The target is a rhodanese-related sulfurtransferase from Candidatus Nanohaloarchaeota, possibly a single domain of the full protein.

Target sequence: MDTITTEELQQLKDSGKPFRLVDVLSIDHFQEEHIQGAVNLPLSDIASEAMDRFDMNDEIIVYCKDKECSASPKAAAKLESIGFQNVKDYEEGLKGWKNAGKPTES

The binder is a helical miniprotein of 82 residues.

Starting sequence: DHFIEMLIKKYSKSYDRVAEMVLKEASKTYSPKEILKVKNFLKKYKYQLLKKVLSKYKHKSSEYIIKQMVIFFNKIVGALLN

Computed backbone of the complex, before any changes:
Amino acid sequence: MDTITTEELQQLKDSGKPFRLVDVLSIDHFQEEHIQGAVNLPLSDIASEAMDRFDMNDEIIVYCKDKECSASPKAAAKLESIGFQNVKDYEEGLKGWKNAGKPTES
Amino acid sequence: DHFIEMLIKKYSKSYDRVAEMVLKEASKTYSPKEILKVKNFLKKYKYQLLKKVLSKYKHKSSEYIIKQMVIFFNKIVGALLN
């Protein structure tokens, strides 16, 4: 399981390289607040929807609430098991992003 | 690319046979409803899944490629049903 730090995620966003930032919590949590540029795909929907929404070669960064949240490592593992090759877990999640003073949206 | 598309055609029937074999074995553990879910997934995404395996193992023997399909399909069974 590959991980990405807050500064690495910022560098990726700044680079202009294409990637998918995926909030794996419920739509309600996503609509309340999410990392700028994220899309929502709840953990429970990954198996049924990921192959329709993403290319298997896409750079995919998954995250959830904070380091204690297990949804994002589970999401990353599930994506890898169905054939996605470039998946990273942003373990610090929404909380870590906000604590670093970085932008969110709703 | 031309080479991968040729391999996709070459292994199309092998894909179907491997899927049938893996699902038959999985049916010893999982319900018919669960097996149908995996069967439908493997049918829907056949091109993408076959292309992924062949792109990774394009210079390997047919025996090796078939072995990797079996491993991959068993991972998919676990991901969809667990």
């Amino acid at each position: 399981m590959d991980t990405i730090t807050t500064e690495e995620l910022q560098q990726l966003k700044d680079s202009g390289k294409p990637f998918r930032l995926v909030d794996v919590l419920s739509i309600d949590h996503f609509q309340e607040e999410h990392i700028q540029g994220a899309v929502n795909l709840p953990l429970s929907d990954i198996a049924s929807e990921a192959m329709d929404r993403f290319d298997m070669n896409d750079e995919i960064i998954v995250y959830c609430k904070d380091k204690e949240c297990s949804a994002s490592p589970k999401a990353a593992a599930k994506l890898e098991s169905i054939g996605f090759q470039n998946v990273k877990d942003y373990e610090e999640g929404l909380k870590g992003w906000k604590n670093a003073g970085k932008p969110t949206e709703s | 690319d031309h080479f991968i598309e040729m391999l996709i055609k070459k292994y199309s029937k092998s894909y179907d046979r491997v899927a049938e074999m893996v699902l038959k074995e999985a049916s010893k553990t999982y319900s018919p409803k669960e097996i149908l879910k995996v069967k439908n997934f493997l049918k829907k995404y056949k091109y993408q899944l076959l292309k992924k395996v062949l792109s990774k193992y394009k210079h390997k023997s047919s025996e090796y490629i078939i072995k990797q399909m079996v491993i991959f399909f068993n991972k998919i069974v676990g991901a969809l049903l667990n």

The site on the target spans two helical stretches, one bearing A47, M51 and D52 and the other S81 and I82, together with the loop residues M56 and G83. The binder faces it with its second and third helices. All structures and outcomes here are computed predictions, not measurements. Each round is compared with the baseline, the best design so far.

Round 1 is Q48->N, which shortens a helix 2 glutamine resting against target M51. If this mutation goes ahead, the baseline is predicted to remain the better binder. The variant has no reliable docked pose. Asparagine keeps the amide but has one methylene less, which may cost some reach toward M51 in this setting.

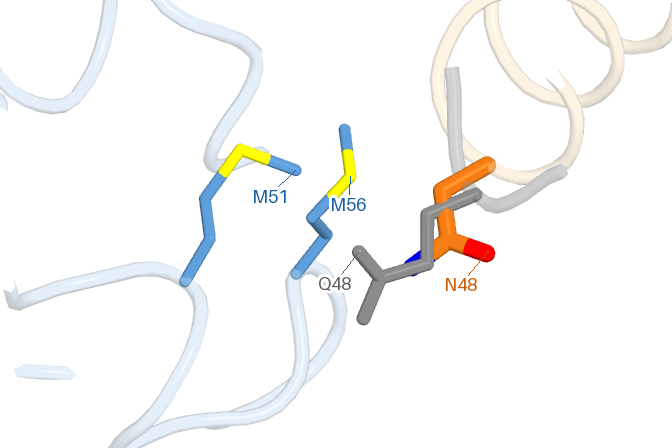
Q48->N beside target M51 and M56, with the old side chain in gray, the new one in orange and target residues in blue. These views use one predicted model apiece and draw its polar contacts as dashes; a bond that most other predictions lack is treated as absent in the text.

Round 2 is S14->T, in helix 1, where the serine has no lasting contact with the target. The predicted verdict is an equivalent binder. Threonine makes no lasting contact either, so its extra methyl probably goes unfelt at the interface. The baseline keeps S14.

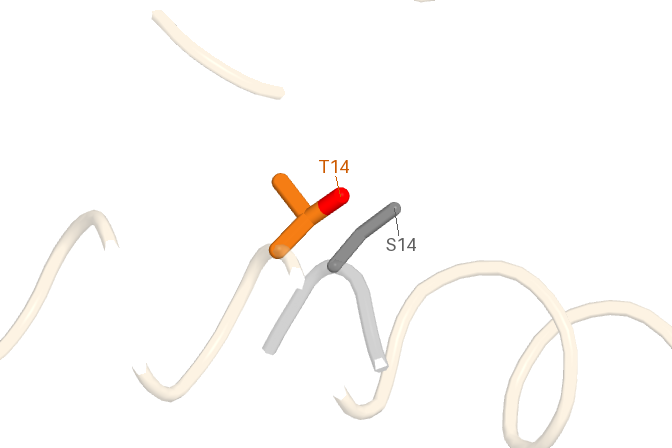
S14->T, with no target residue near enough to draw.

Round 3 is Y45->L. This helix 2 tyrosine lies against target M51 and D52 and hydrogen bonds to D52. The mutation is expected to weaken the complex, and the model cannot place the variant with confidence. Leucine is hydrophobic, but it offers neither a broad ring nor a hydroxyl for the carboxylate, and either loss could matter.

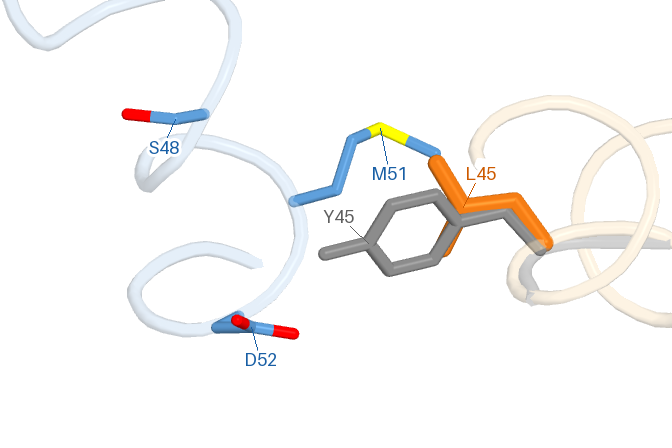
Y45->L, laid onto the earlier design's pose, with target S48, M51 and D52.

Round 4 is K44->H, replacing the helix 2 lysine that forms a salt bridge with target D52. With this mutation, the binder is predicted to bind worse. No dependable pose emerges. Histidine is shorter and mostly uncharged at neutral pH, so it is likely a poor partner for the aspartate.

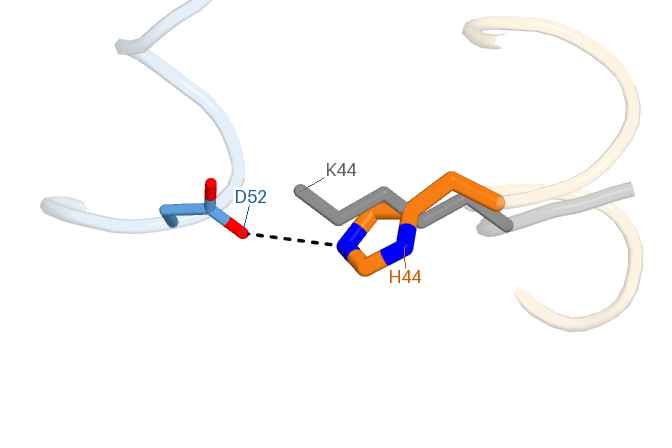
K44->H beside target D52.

Round 5 combines Q48->Y and I76->A. Binder Q48 rests on target M51, while I76, in helix 3, only grazes target S81 and I82. I'd call the pair a predicted loser for binding. The docking becomes uncertain. A bulky ring at 48 might crowd the interface, and alanine at 76 might leave a gap, but this round cannot separate the two.

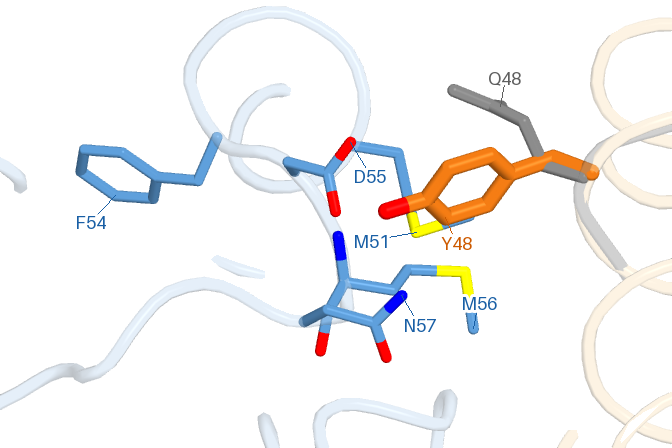
Q48->Y, laid onto the earlier design's pose, with target M51, F54, D55, M56 and N57.

Round 6 is I76->V alone, a smaller trim of the side chain that brushes target S81 and I82. The baseline is expected to stay ahead of this variant, which again lacks a convincing pose. Such a faint contact does not readily explain the loss. Isoleucine may also support the packing between the binder's own helices.

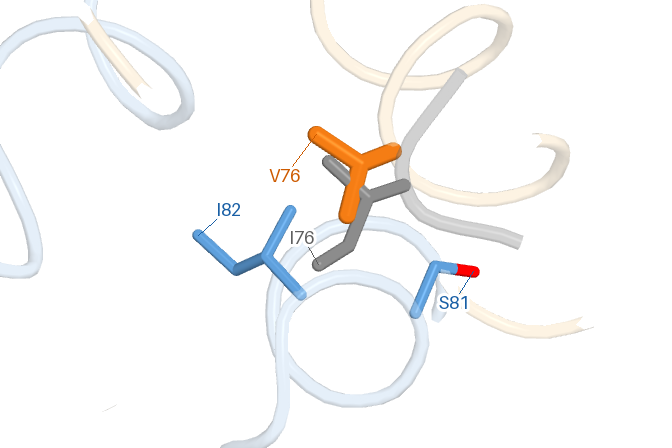
I76->V beside target S81 and I82.

Round 7 is K52->M, in helix 2, where the lysine lies against target M56. The predicted verdict is a greatly improved binder. Methionine keeps the contact with M56, and binder K56, a helical turn away, gains a hydrogen bond to target Q85. A flexible, nonpolar side chain may settle against the target's methionine more comfortably than lysine does. K52->M enters the baseline.

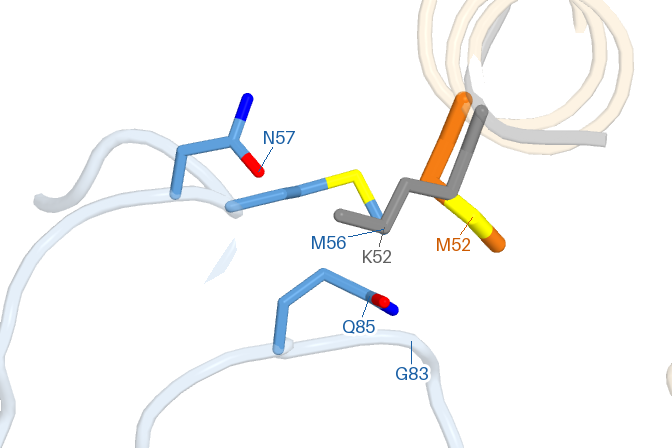
K52->M with target M56, N57, G83 and Q85.

Round 8 is K75->N, replacing a helix 3 lysine that only skims target S81. This mutation is expected to strengthen the complex. N75 now sits against S81, and its neighbors engage too: binder I76 meets target I82, the backbone of binder A79 hydrogen bonds to target K78, and binder L80 reaches target S48. The bond from binder K56 to target Q85 disappears.

A shorter, neutral side chain may let helix 3 lie closer, particularly with the target's positively charged K78 nearby. K75->N is carried forward.

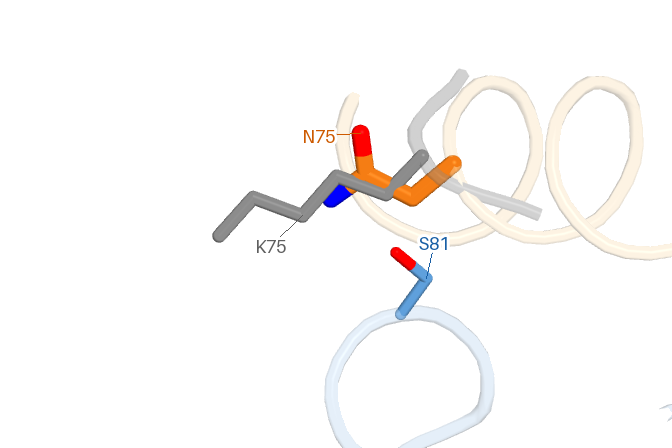
K75->N beside target S81.

Round 9 is M52->G, removing a side chain that in the current baseline touches target M56 and Q85. The binder is predicted to bind worse. Glycine makes no persistent contact, and helix 3 loses the links from I76, A79 and L80 to target I82, K78 and S48, respectively. Position 52 seems to help seat the whole binder, though glycine's flexibility could also loosen helix 2.

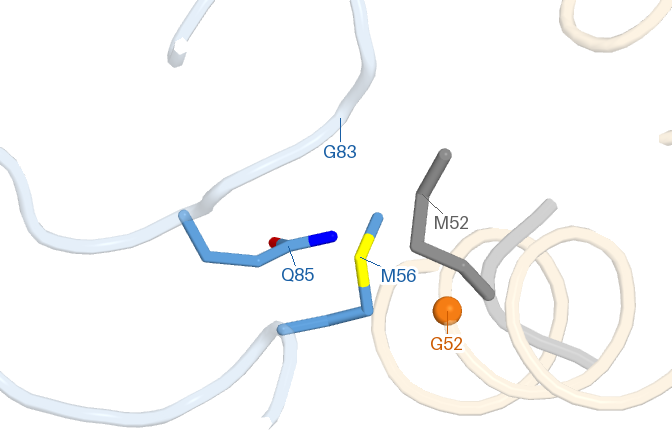
M52->G with target M56, G83 and Q85.

Round 10 is F41->E. This helix 2 phenylalanine started out against target M51 and I82, and now rests on M51. I'd call the mutation a heavy loser for predicted binding. The model finds no trustworthy pose. Losing the ring probably leaves a hydrophobic patch uncovered, and burying a carboxylate there would add to the cost.

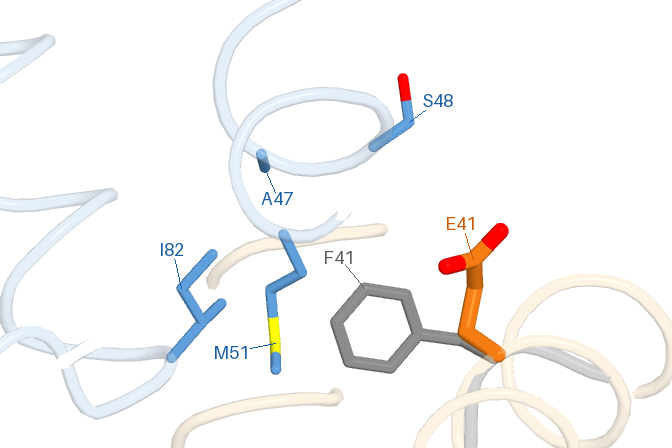
F41->E, laid onto the earlier design's pose, with target A47, S48, M51 and I82.

Round 11 is Y45->M, returning to the tyrosine that covers target M51 and D52 and hydrogen bonds to the latter. If this goes ahead, the baseline is predicted to be by far the better binder. The variant has no settled placement. Like leucine, methionine lacks both ring and hydroxyl, which suggests that hydrophobicity alone is not enough here.

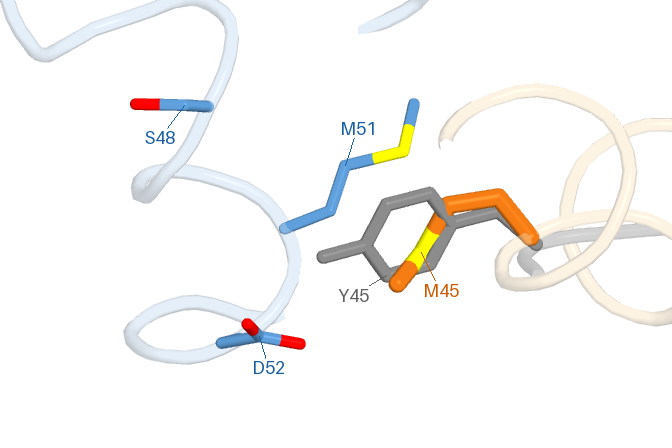
Y45->M with target S48, M51 and D52.

Round 12 is L49->V, at a helix 2 leucine that now touches both M51 and M56 of the target. The predicted verdict is an impaired binder. Valine holds on to M51 but no longer reaches M56, and binder I76 comes away from target I82. Leucine's extra length seems needed to span the two methionines, and valine is also less suited to a helix.

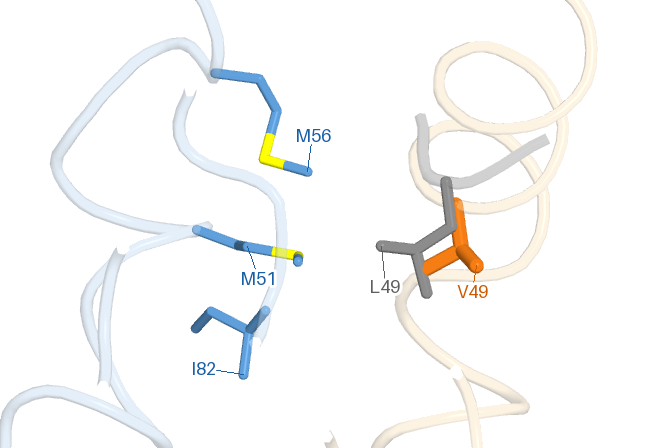
L49->V with target M51, M56 and I82.

Round 13 combines Q48->N and M52->R. Binder Q48 lies against target M51, and binder M52 against target M56 and Q85. Together, the mutations are expected to strengthen the complex. N48 still touches M51, while R52 keeps both of methionine's contacts and adds a hydrogen bond to the backbone of target G83. Binder A79 also comes to rest against target K78.

Arginine plausibly uses its aliphatic stem for packing and its guanidinium tip for the backbone bond. Q48->N was unfavorable alone in round 1, but that was on a different baseline, so neither mutation can take sole credit. Both are carried forward.

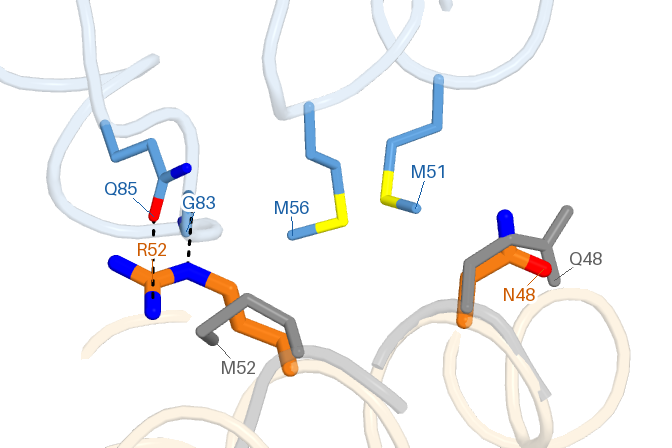
M52->R and Q48->N with target M51, M56, G83 and Q85.

Round 14 is R52->Q, replacing the arginine that lies along target M56 and Q85 and bonds to the G83 backbone. The binder is predicted to bind worse with this mutation. Glutamine still touches M56 and Q85, but the hydrogen bond is gone. It is probably too short to reach, which supports the idea that arginine's bond contributes to the baseline.

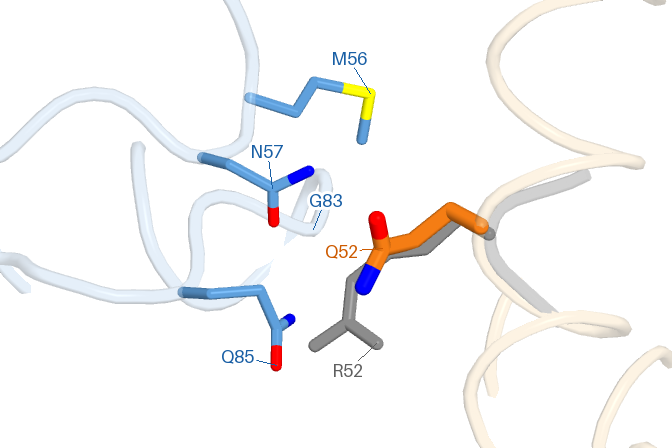
R52->Q with target M56, N57, G83 and Q85.

Round 15 is K13->S, at a helix 1 lysine with no regular contact with the target. I'd call it neutral for predicted binding. Serine also stays clear of the target, and as with position 14, distance from the interface likely explains the indifference. K13 stays in the baseline.

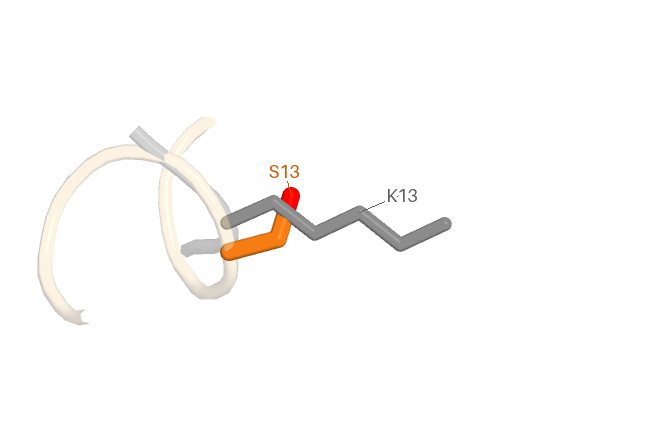
K13->S, with no target residue close enough to show.

Round 16 is F41->L, exchanging the ring that rests on target M51 for a branched aliphatic side chain. The baseline is predicted to outperform this variant by a wide margin. No credible pose is found. Leucine adds no charge yet fares badly, as glutamate did, so the position appears to need phenylalanine's size or flat aromatic face. Such rings often pair well with methionine sulfur.

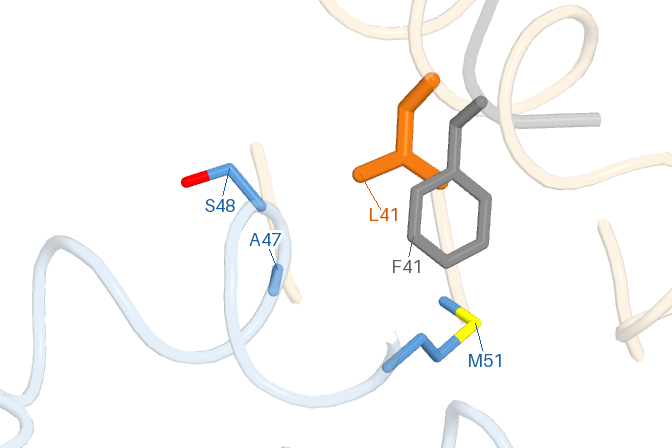
F41->L with target A47, S48 and M51.

Round 17 is K56->E, a charge reversal in helix 2 at a lysine that no longer holds any steady contact with the target. The predicted verdict is an improved binder. E56 makes no steady contact either, but binder R52 now lies against target G83 as well as bonding to it. The effect looks indirect: a glutamate one turn from R52 could help orient the arginine, though the contacts do not establish this. K56->E joins the baseline.

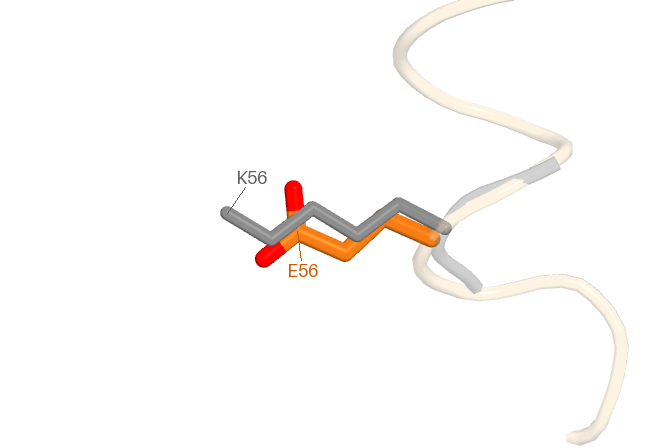
K56->E, with no target residue within drawing range.

Round 18 is K37->R, at a helix 2 lysine that makes only glancing contact with target S48. The mutation is expected to weaken the complex severely. Arginine finds no lasting contact of its own. Binder A79 loses both its hydrogen bond and its packing with target K78, and binder L80 leaves target S48. The charge is unchanged, so the bulkier tip may be displacing the end of helix 3, although the mechanism is uncertain.

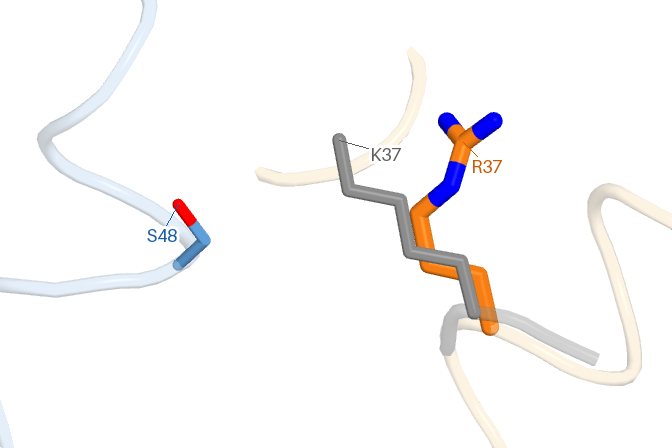
K37->R beside target S48.

The best design overall is the baseline from round 17, carrying Q48->N, K52->R, K56->E and K75->N. It is predicted to bind far better than the starting design, and its interface is modelled with confidence.

Final sequence: DHFIEMLIKKYSKSYDRVAEMVLKEASKTYSPKEILKVKNFLKKYKYNLLKRVLSEYKHKSSEYIIKQMVIFFNNIVGALLN

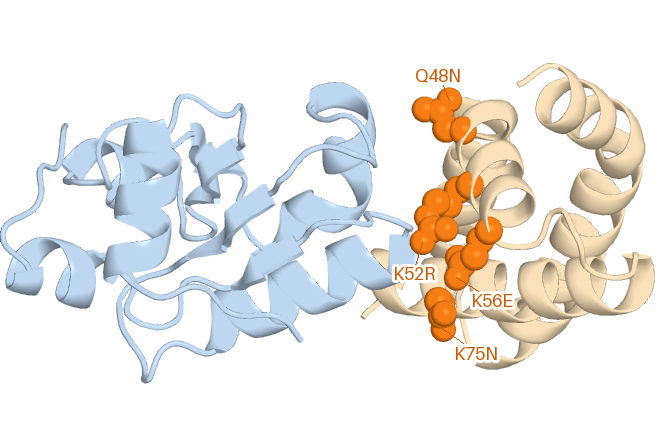
The whole final complex, with the target in pale blue, the binder in pale orange and the side chains that differ from the start as orange spheres.

The predictions favor a binder that surrounds target M51 with helix 2. That calls for an aromatic ring at 41, tyrosine at 45 and a leucine-length side chain at 49. Position 48 also touches M51, and asparagine is accommodated there in the design carrying R52. Next door, target D52 is best served by a salt bridge from binder K44 and a hydrogen bond from binder Y45.

At binder position 52, the predictions favor a long side chain that can lie along target M56 and Q85. Methionine does well, and the best design uses arginine, which also bonds to the G83 backbone. Glutamate is preferred to lysine at binder position 56, apparently for indirect reasons.

Helix 3 supplies the rest of the modelled interface. F72, never varied here, covers target I82 and G83, a small neutral N75 meets target S81, and a full-sized I76 rests on target I82. Binder A79 lies against target K78, and binder L80 against target A47 and S48.

The predictions argue against removing the rings at 41 and 45, shortening 49 or 76, placing glycine or glutamine at 52, and using histidine at 44 or arginine at 37. The mutations tried at 13 and 14 make little difference, but a faint contact is no guarantee that a position is free to change.